The target is the bacterial large ribosomal subunit protein bL21.

Target sequence: MYAVVVTGGKQYKVTEGDVLFVEKLDAEVDAAIELDNVLAISKDNGEFVVGKPVVEGAKVTAKVLKQGKAKKVVVFKYKPKKHYRKKQGHRQPYTKIQIEKINA

Starting nanobody (VHH), numbered sequentially rather than by an antibody scheme: EVQLLESGGGLVQPGGSLRLSCAASGRSIELATLAWFRQAPGKERELVSEIIRSGKTKYADSVKGRFTISRDNSKNTLYLQMNSLKPEDTAVYYCNARRIRLGGTDDYWGQGTLVTVSS

Every structure and every effect on binding described here comes from computer prediction, and none has been measured.

## Design 1: R99K

In the binder's CDR3, R99 forms a salt bridge with the target's E34. Can lysine, which carries the same charge, stand in for it?

Predicted binding is reduced. K99 only grazes E34, although the binder's L102 picks up contact with target I33. Arginine reaches farther and spreads its charge over a broad group that pairs well with a carboxylate, so its geometry probably matters here. The starting design stays.

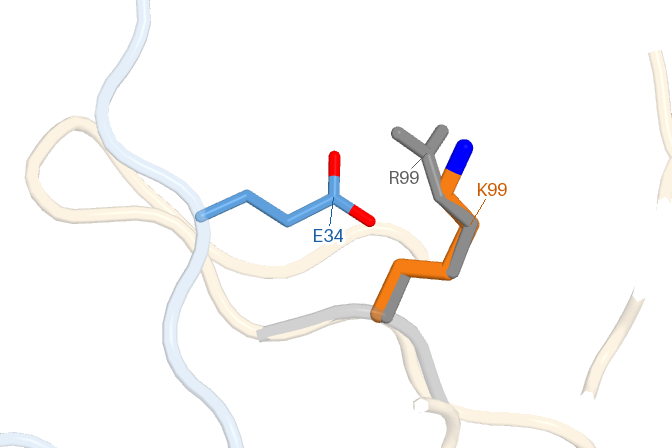
R99K beside target E34, with the old side chain in gray, the new one in orange and target residues in blue. Dashes in these pictures mark polar contacts in a single prediction; the text counts only contacts that most of the models share.

## Design 2: L31T, R53K, R99D

The binder's L31, in CDR1, rests against target A32 and E34. Its R53, in CDR2, touches target A32 and pairs with target E100, while its R99 pairs with E34. What follows when all three change?

Predicted binding is much weaker, and the binder can no longer be placed with confidence. Aspartate at 99 would face E34 with a like charge, and threonine at 31 offers less nonpolar surface. Either could contribute, as could R53K. None of the mutations is kept.

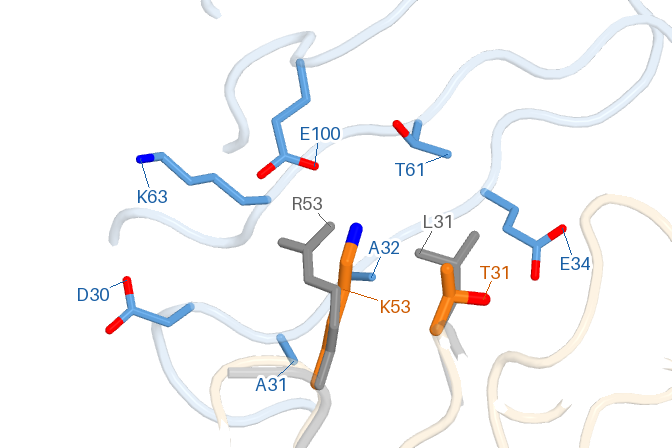
R53K and L31T laid onto the earlier design's pose, near target A32, E34 and E100.

## Design 3: I52M, I100K, G104K

In CDR2, the binder's I52 lies against target E28, D30 and A31. In CDR3, its I100 touches target L25, A27 and I33 and forms a backbone hydrogen bond with E34, while G104 has no steady partner. How do a methionine and two lysines fare?

The predicted loss is large, with no reliable pose to inspect. Despite the many acidic target residues nearby, position 100 faces a nonpolar patch, where burying a lysine could be costly. The mutations are not separated, so this is only an inference. The starting design remains the best so far.

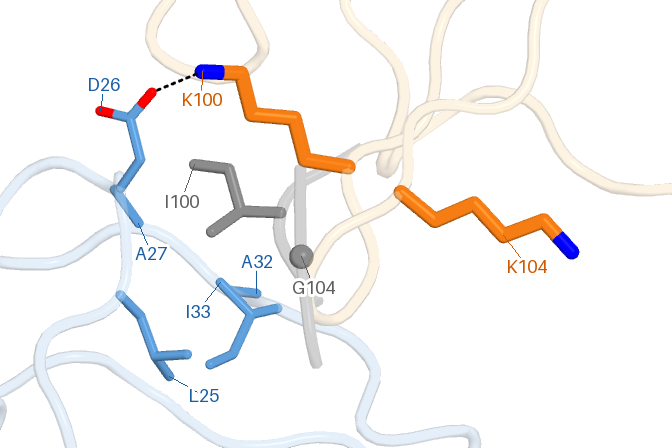
I100K and G104K, with target L25, D26, A27, A32 and I33.

## Design 4: I100F

The binder's I100 sits on target L25, A27 and I33. What happens when a flat aromatic ring alone replaces this branched side chain?

Predicted binding is improved. F100 keeps A27, I33 and the backbone bond to E34, and touches D26 in place of L25. Elsewhere, the binder's R99 gains a salt bridge to target D36, and its R98 loses one to D26. The ring probably fits this patch better while remaining nonpolar. I100F is carried forward.

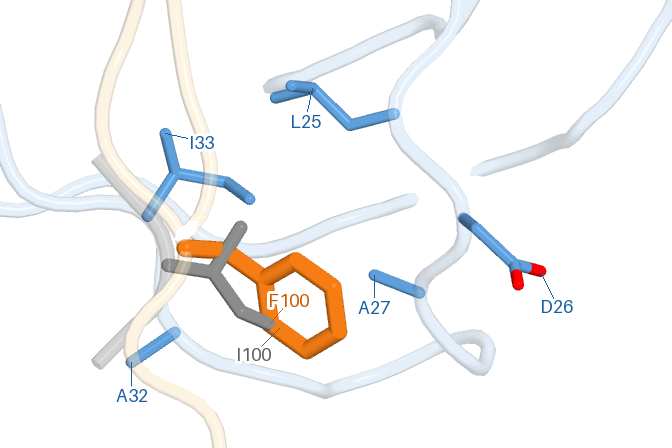
I100F among target L25, D26, A27, A32 and I33.

## Design 5: F100H

The binder's F100 now lies against target D26, A27 and I33. How does histidine, a smaller and more polar ring, compare?

Predicted binding is essentially unchanged. H100 loses D26 but holds on to A27, I33 and the backbone bond to E34. This suggests that ring shape matters more than the D26 contact, and that some polarity is tolerated. The best design so far retains F100.

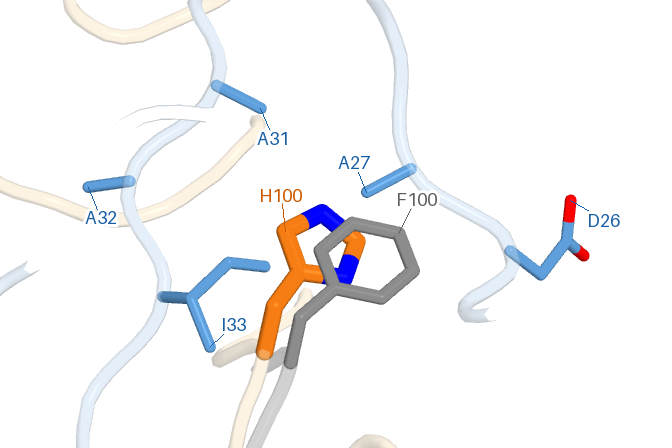
F100H with target D26, A27, A31, A32 and I33.

## Design 6: I52N, R53W, F100Y

Binder I52 touches target E28 and D30. Binder R53 contacts A32, pairs with the target's E100 and hydrogen-bonds to the D30 backbone, while binder F100 covers D26, A27 and I33. What do an amide and two aromatic substitutions do?

Predicted binding is sharply reduced. N52 hardly reaches E28 and D30. W53 lies on A31 and A32 and retains the bond to D30, but gives up the salt bridge. Y100 keeps its contacts, adds A31 and bonds to the D26 backbone. The lost contacts point toward the CDR2 mutations, without distinguishing between them. All three are dropped.

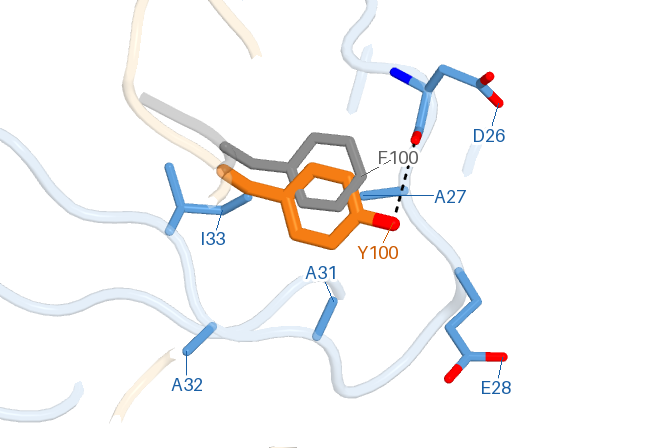
F100Y with target D26, A27, E28, A31, A32 and I33.

## Design 7: R101Y

In CDR3, the binder's R101 lies against target D36 and forms a salt bridge with it. What is the effect of an uncharged tyrosine?

The mutation is predicted to be harmless, though it brings no gain. Y101 rests on E34 and D36, and neither it nor the binder's R99 now forms a salt bridge with D36. Broad contact from the ring may make up for the lost charge pairing. R101 stays.

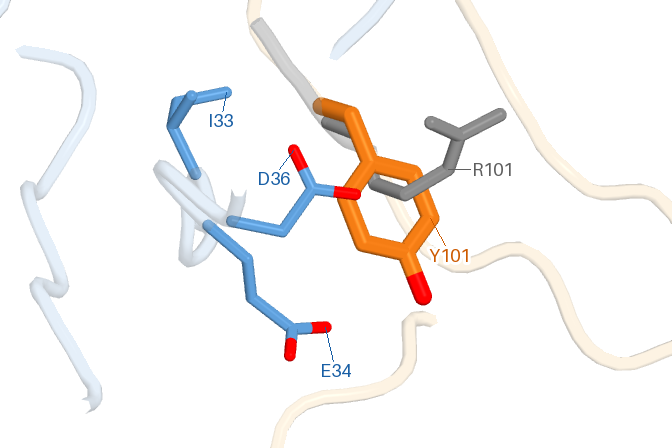
R101Y beside target I33, E34 and D36.

## Design 8: L31I, F100L

Binder L31 contacts target A32 and E34, and binder F100 contacts D26, A27 and I33. Both replacements are hydrophobic, so how does the interface respond?

Predicted binding is far weaker. I31 keeps only E34, and L100 keeps only I33 and the backbone bond to E34. The binder's R53 also loses its bond to the D30 backbone, while its L102 gains contact with I33. Both mutated positions cover less of the target, suggesting that shape counts as well as hydrophobicity, but their shares of the loss are unknown. Neither mutation is kept.

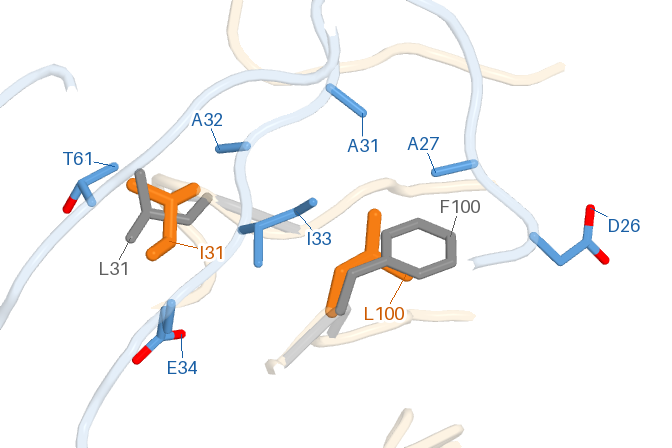
F100L and L31I, with target residues including D26, A27, A32, I33 and E34.

## Design 9: F100Y

This time tyrosine replaces the binder's F100 with no other mutation. What does a hydroxyl do on the ring that covers target D26, A27 and I33?

Predicted binding is about the same. Y100 preserves those contacts and adds a hydrogen bond to the D26 backbone, which may only repay the cost of taking the hydroxyl out of water. The result also supports tracing the predicted loss in design 6 to CDR2. F100 remains in the best design so far.

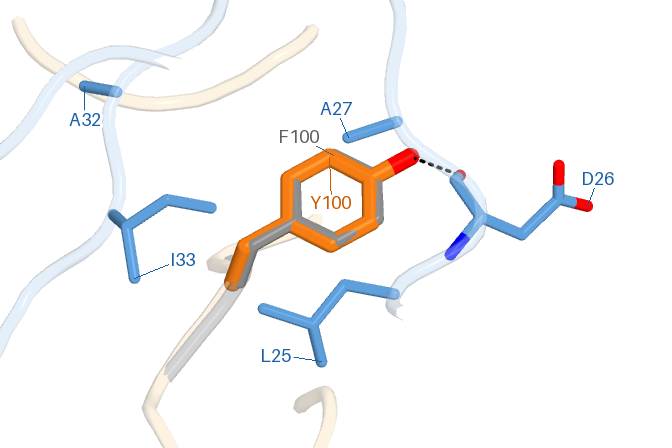
F100Y against target L25, D26, A27, A32 and I33.

## Design 10: A32M, T33S, R53Y

In the binder's CDR1, A32 has no steady target contact and T33 just brushes target A31. Binder R53 contacts the target's D30 backbone and A32, and pairs with its E100. How does this combination fare?

The set is predicted to be helpful. Y53 lies on target A31 and A32 and hydrogen-bonds to target E100, while the binder's M32 and S33 remain as uninvolved as their predecessors. Tyrosine can cover small alanines while still offering a donor to glutamate, which makes it a plausible cause, though indirect effects from CDR1 cannot be excluded. All three mutations are carried forward.

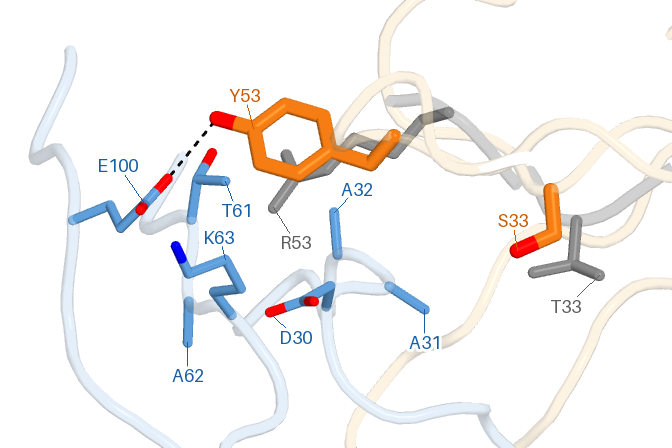
R53Y and T33S, with target residues including D30, A31, A32, K63 and E100.

## Design 11: Y53R, F100I, G103S

Binder Y53 touches target A31, A32 and E100, binder F100 covers D26, A27 and I33, and G103 in CDR3 has no steady contact. What comes of restoring two original residues and adding a serine?

Predicted binding is weaker. R53 regains its salt bridge but loses A31, I100 loses D26, and the binder's L31 leaves E34. New hydrogen bonds, from S103 to target D36 and from binder R98 to the D26 backbone, apparently do not make up for removing the rings. The best design so far is unchanged.

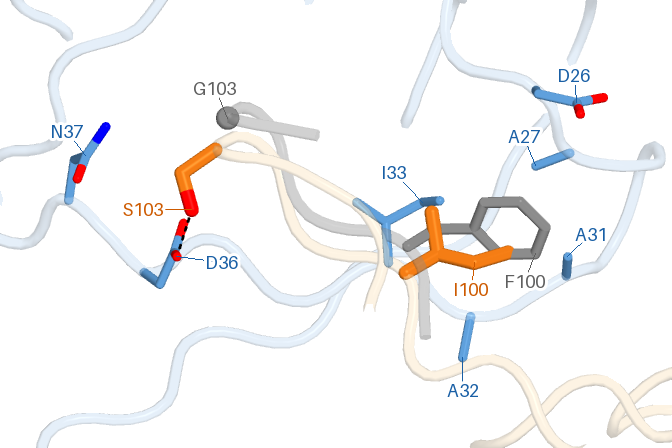
F100I and G103S, with target residues including A27, I33, D36 and N37.

## Design 12: F100I

Here only the binder's F100, on target D26, A27 and I33, returns to isoleucine. How does it fare with Y53 in place?

The result is a predicted loss. I100 keeps A27 and I33 but not D26, and the binder's R98 again bonds to the D26 backbone. Isoleucine probably fits less well than a ring, and this mutation could by itself account for the direction of design 11. F100 stays.

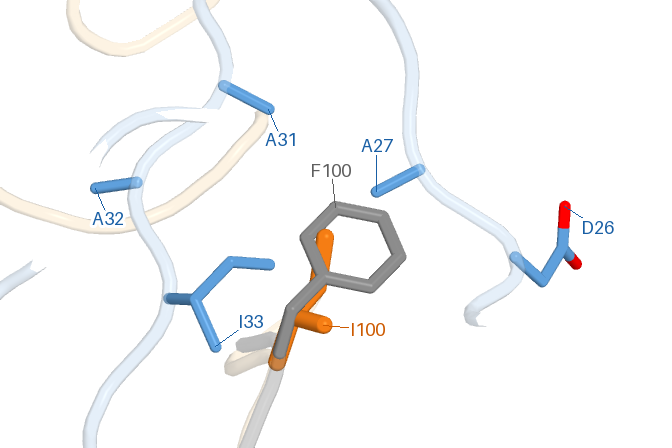
F100I with target D26, A27, A31, A32 and I33.

## Design 13: S54Q, L102V, G103S

The binder's S54, in CDR2, touches target D30. Its L102 contacts target T7, V22, I33 and L35 and bonds to the E34 backbone, while G103 has no steady partner. What do a longer polar residue, a shorter hydrophobic one and a serine bring?

Predicted binding is stronger. Q54 hydrogen-bonds to target K63 and E100, as suits an amide that can both accept and donate. V102 contacts T7, L25 and L35 and keeps the backbone bond, and S103 bonds to D36 through both backbone and side chain.

Elsewhere on the binder, Y53 gains packing against target K63 and E100, S33 bonds to E28, and L31 and R99 lose packing against E34. The added hydrogen bonds may explain the predicted gain, but no single mutation can be credited. All three are kept.

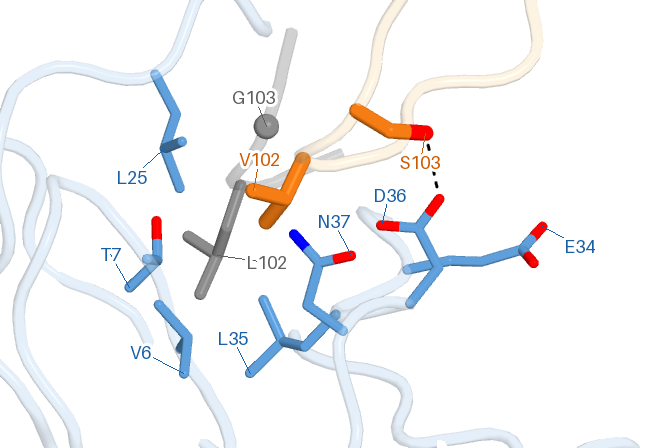
L102V and G103S, with target residues including T7, L25, E34, L35 and D36.

## Design 14: I52N, F100G, R101E

Binder I52 lies on target E28, D30 and A31, and binder F100 on D26, A27, A31 and I33. Binder R101 touches E34 and pairs with D36. What happens with asparagine, glycine and glutamate in their places?

The combination is predicted to be very harmful, and no dependable pose emerges. Glycine removes the ring and may loosen CDR3, glutamate would sit beside two acidic residues, and asparagine offers less nonpolar surface. Any of these could contribute, and the mutations are discarded.

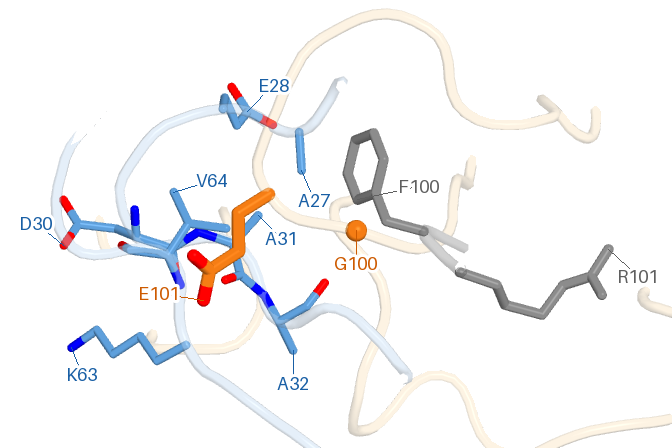
F100G and R101E laid onto the earlier design's pose, with target residues including A27, E28, D30 and A31.

## Design 15: F100I

In the best design so far, the binder's F100 touches target A31 as well as D26, A27 and I33. How does isoleucine compare now that positions 102 and 103 have changed?

Predicted binding is reduced. I100 loses D26 and A31, and the binder's S33 loses its bond to E28, although R99 regains packing against E34. The predicted preference for phenylalanine holds in this setting too, likely because the ring covers the patch better. F100 is retained.

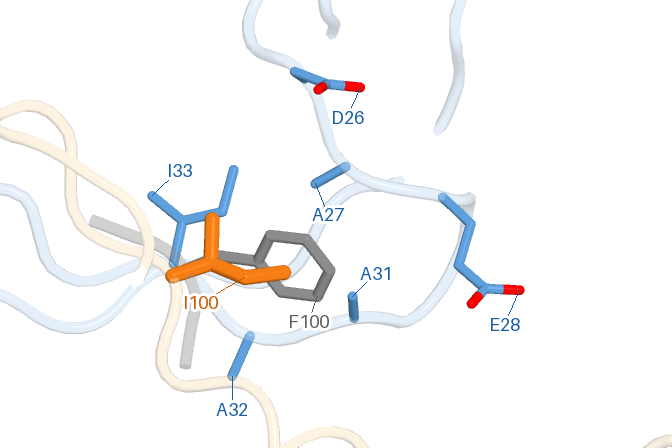
F100I near target D26, A27, E28, A31, A32 and I33.

## Design 16: Y53H, R101T

The binder's Y53 lies against target A31, A32, K63 and E100, with a hydrogen bond to the last. Its R101 contacts E34 and pairs with D36. What is the effect of shortening both?

There is a large predicted loss. H53 retains the alanines and the hydrogen bond but no longer lies against K63 or E100. T101 only skims I33, E34 and D36, and the binder's S103 loses its backbone bond to D36. Since tyrosine was tolerated at 101, threonine may lack reach more than charge, though Y53H could be responsible too. Neither is carried forward.

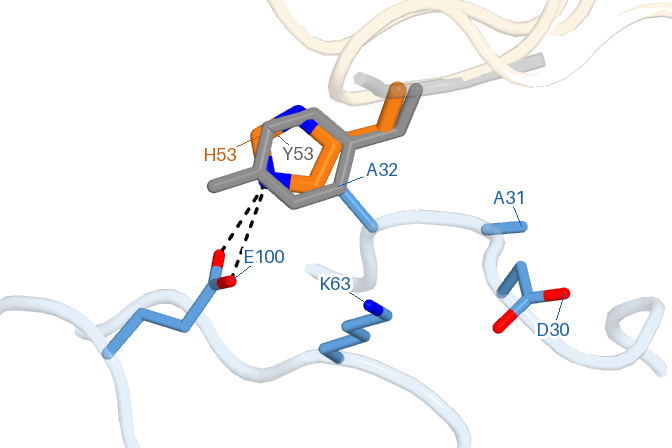
Y53H with target D30, A31, A32, K63 and E100.

## Design 17: I52F, F100Y

Binder I52 contacts target E28, D30 and A31, and binder F100 contacts D26, A27, A31 and I33. What happens when the first becomes a ring and the second acquires a hydroxyl?

Predicted binding is improved. F52 touches the same residues as before, and Y100 keeps its contacts while adding a hydrogen bond to E28. The binder's S33 loses its own bond to E28, and R101 loses packing against D36. F100Y made little difference in design 9, which hints at a better fit from F52, but the surroundings have changed and the contacts do not settle the question. Both mutations are kept.

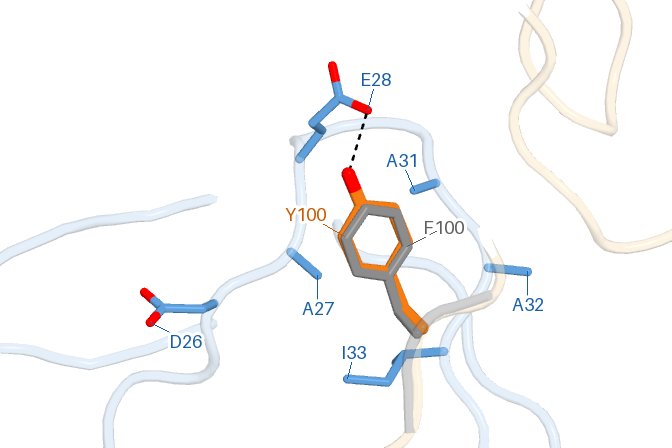
F100Y among target D26, A27, E28, A31, A32 and I33.

## What the predictions favor

Design 17 is the best overall, with a confidently modelled interface and predicted binding far stronger than at the start. It carries A32M, T33S, I52F, R53Y, S54Q, I100Y, L102V and G103S.

Final sequence: EVQLLESGGGLVQPGGSLRLSCAASGRSIELMSLAWFRQAPGKERELVSEIFYQGKTKYADSVKGRFTISRDNSKNTLYLQMNSLKPEDTAVYYCNARRYRVSGTDDYWGQGTLVTVSS

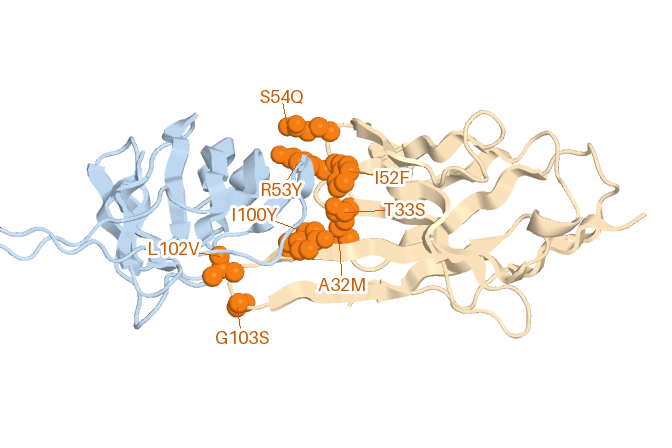
The whole final complex, with the target in pale blue, the binder in pale orange and side chains that differ from the start as orange spheres.

The predictions favor a CDR3 that bonds to the target's E34 backbone through binder positions 100 and 102. The best-supported choice is a ring at 100, over target A27 and I33: phenylalanine beats isoleucine, and histidine and tyrosine match phenylalanine. Around it, they favor arginine at 99 for E34 and a large side chain, arginine or tyrosine, at 101 beside D36.

Other preferences rest on mutations made in groups. These are phenylalanine at binder position 52 over target E28, D30 and A31, tyrosine at 53 over the target's alanines, and glutamine at 54 for its K63 and E100. They also include valine at 102 against T7, L25 and L35, and serine at 103 for D36. The original binder L31 contacts target A32 and T61 in the final model, and K56 pairs with D30.

The predictions argue directly against lysine at binder position 99 and isoleucine at 100. With less certainty, they disfavor acidic residues facing target E34 and D36, asparagine at 52, threonine at 101, and lysine, leucine or glycine at 100. On this acidic surface, they favor rings that cover the nonpolar patches, with polar groups placed to reach the surrounding carboxylates.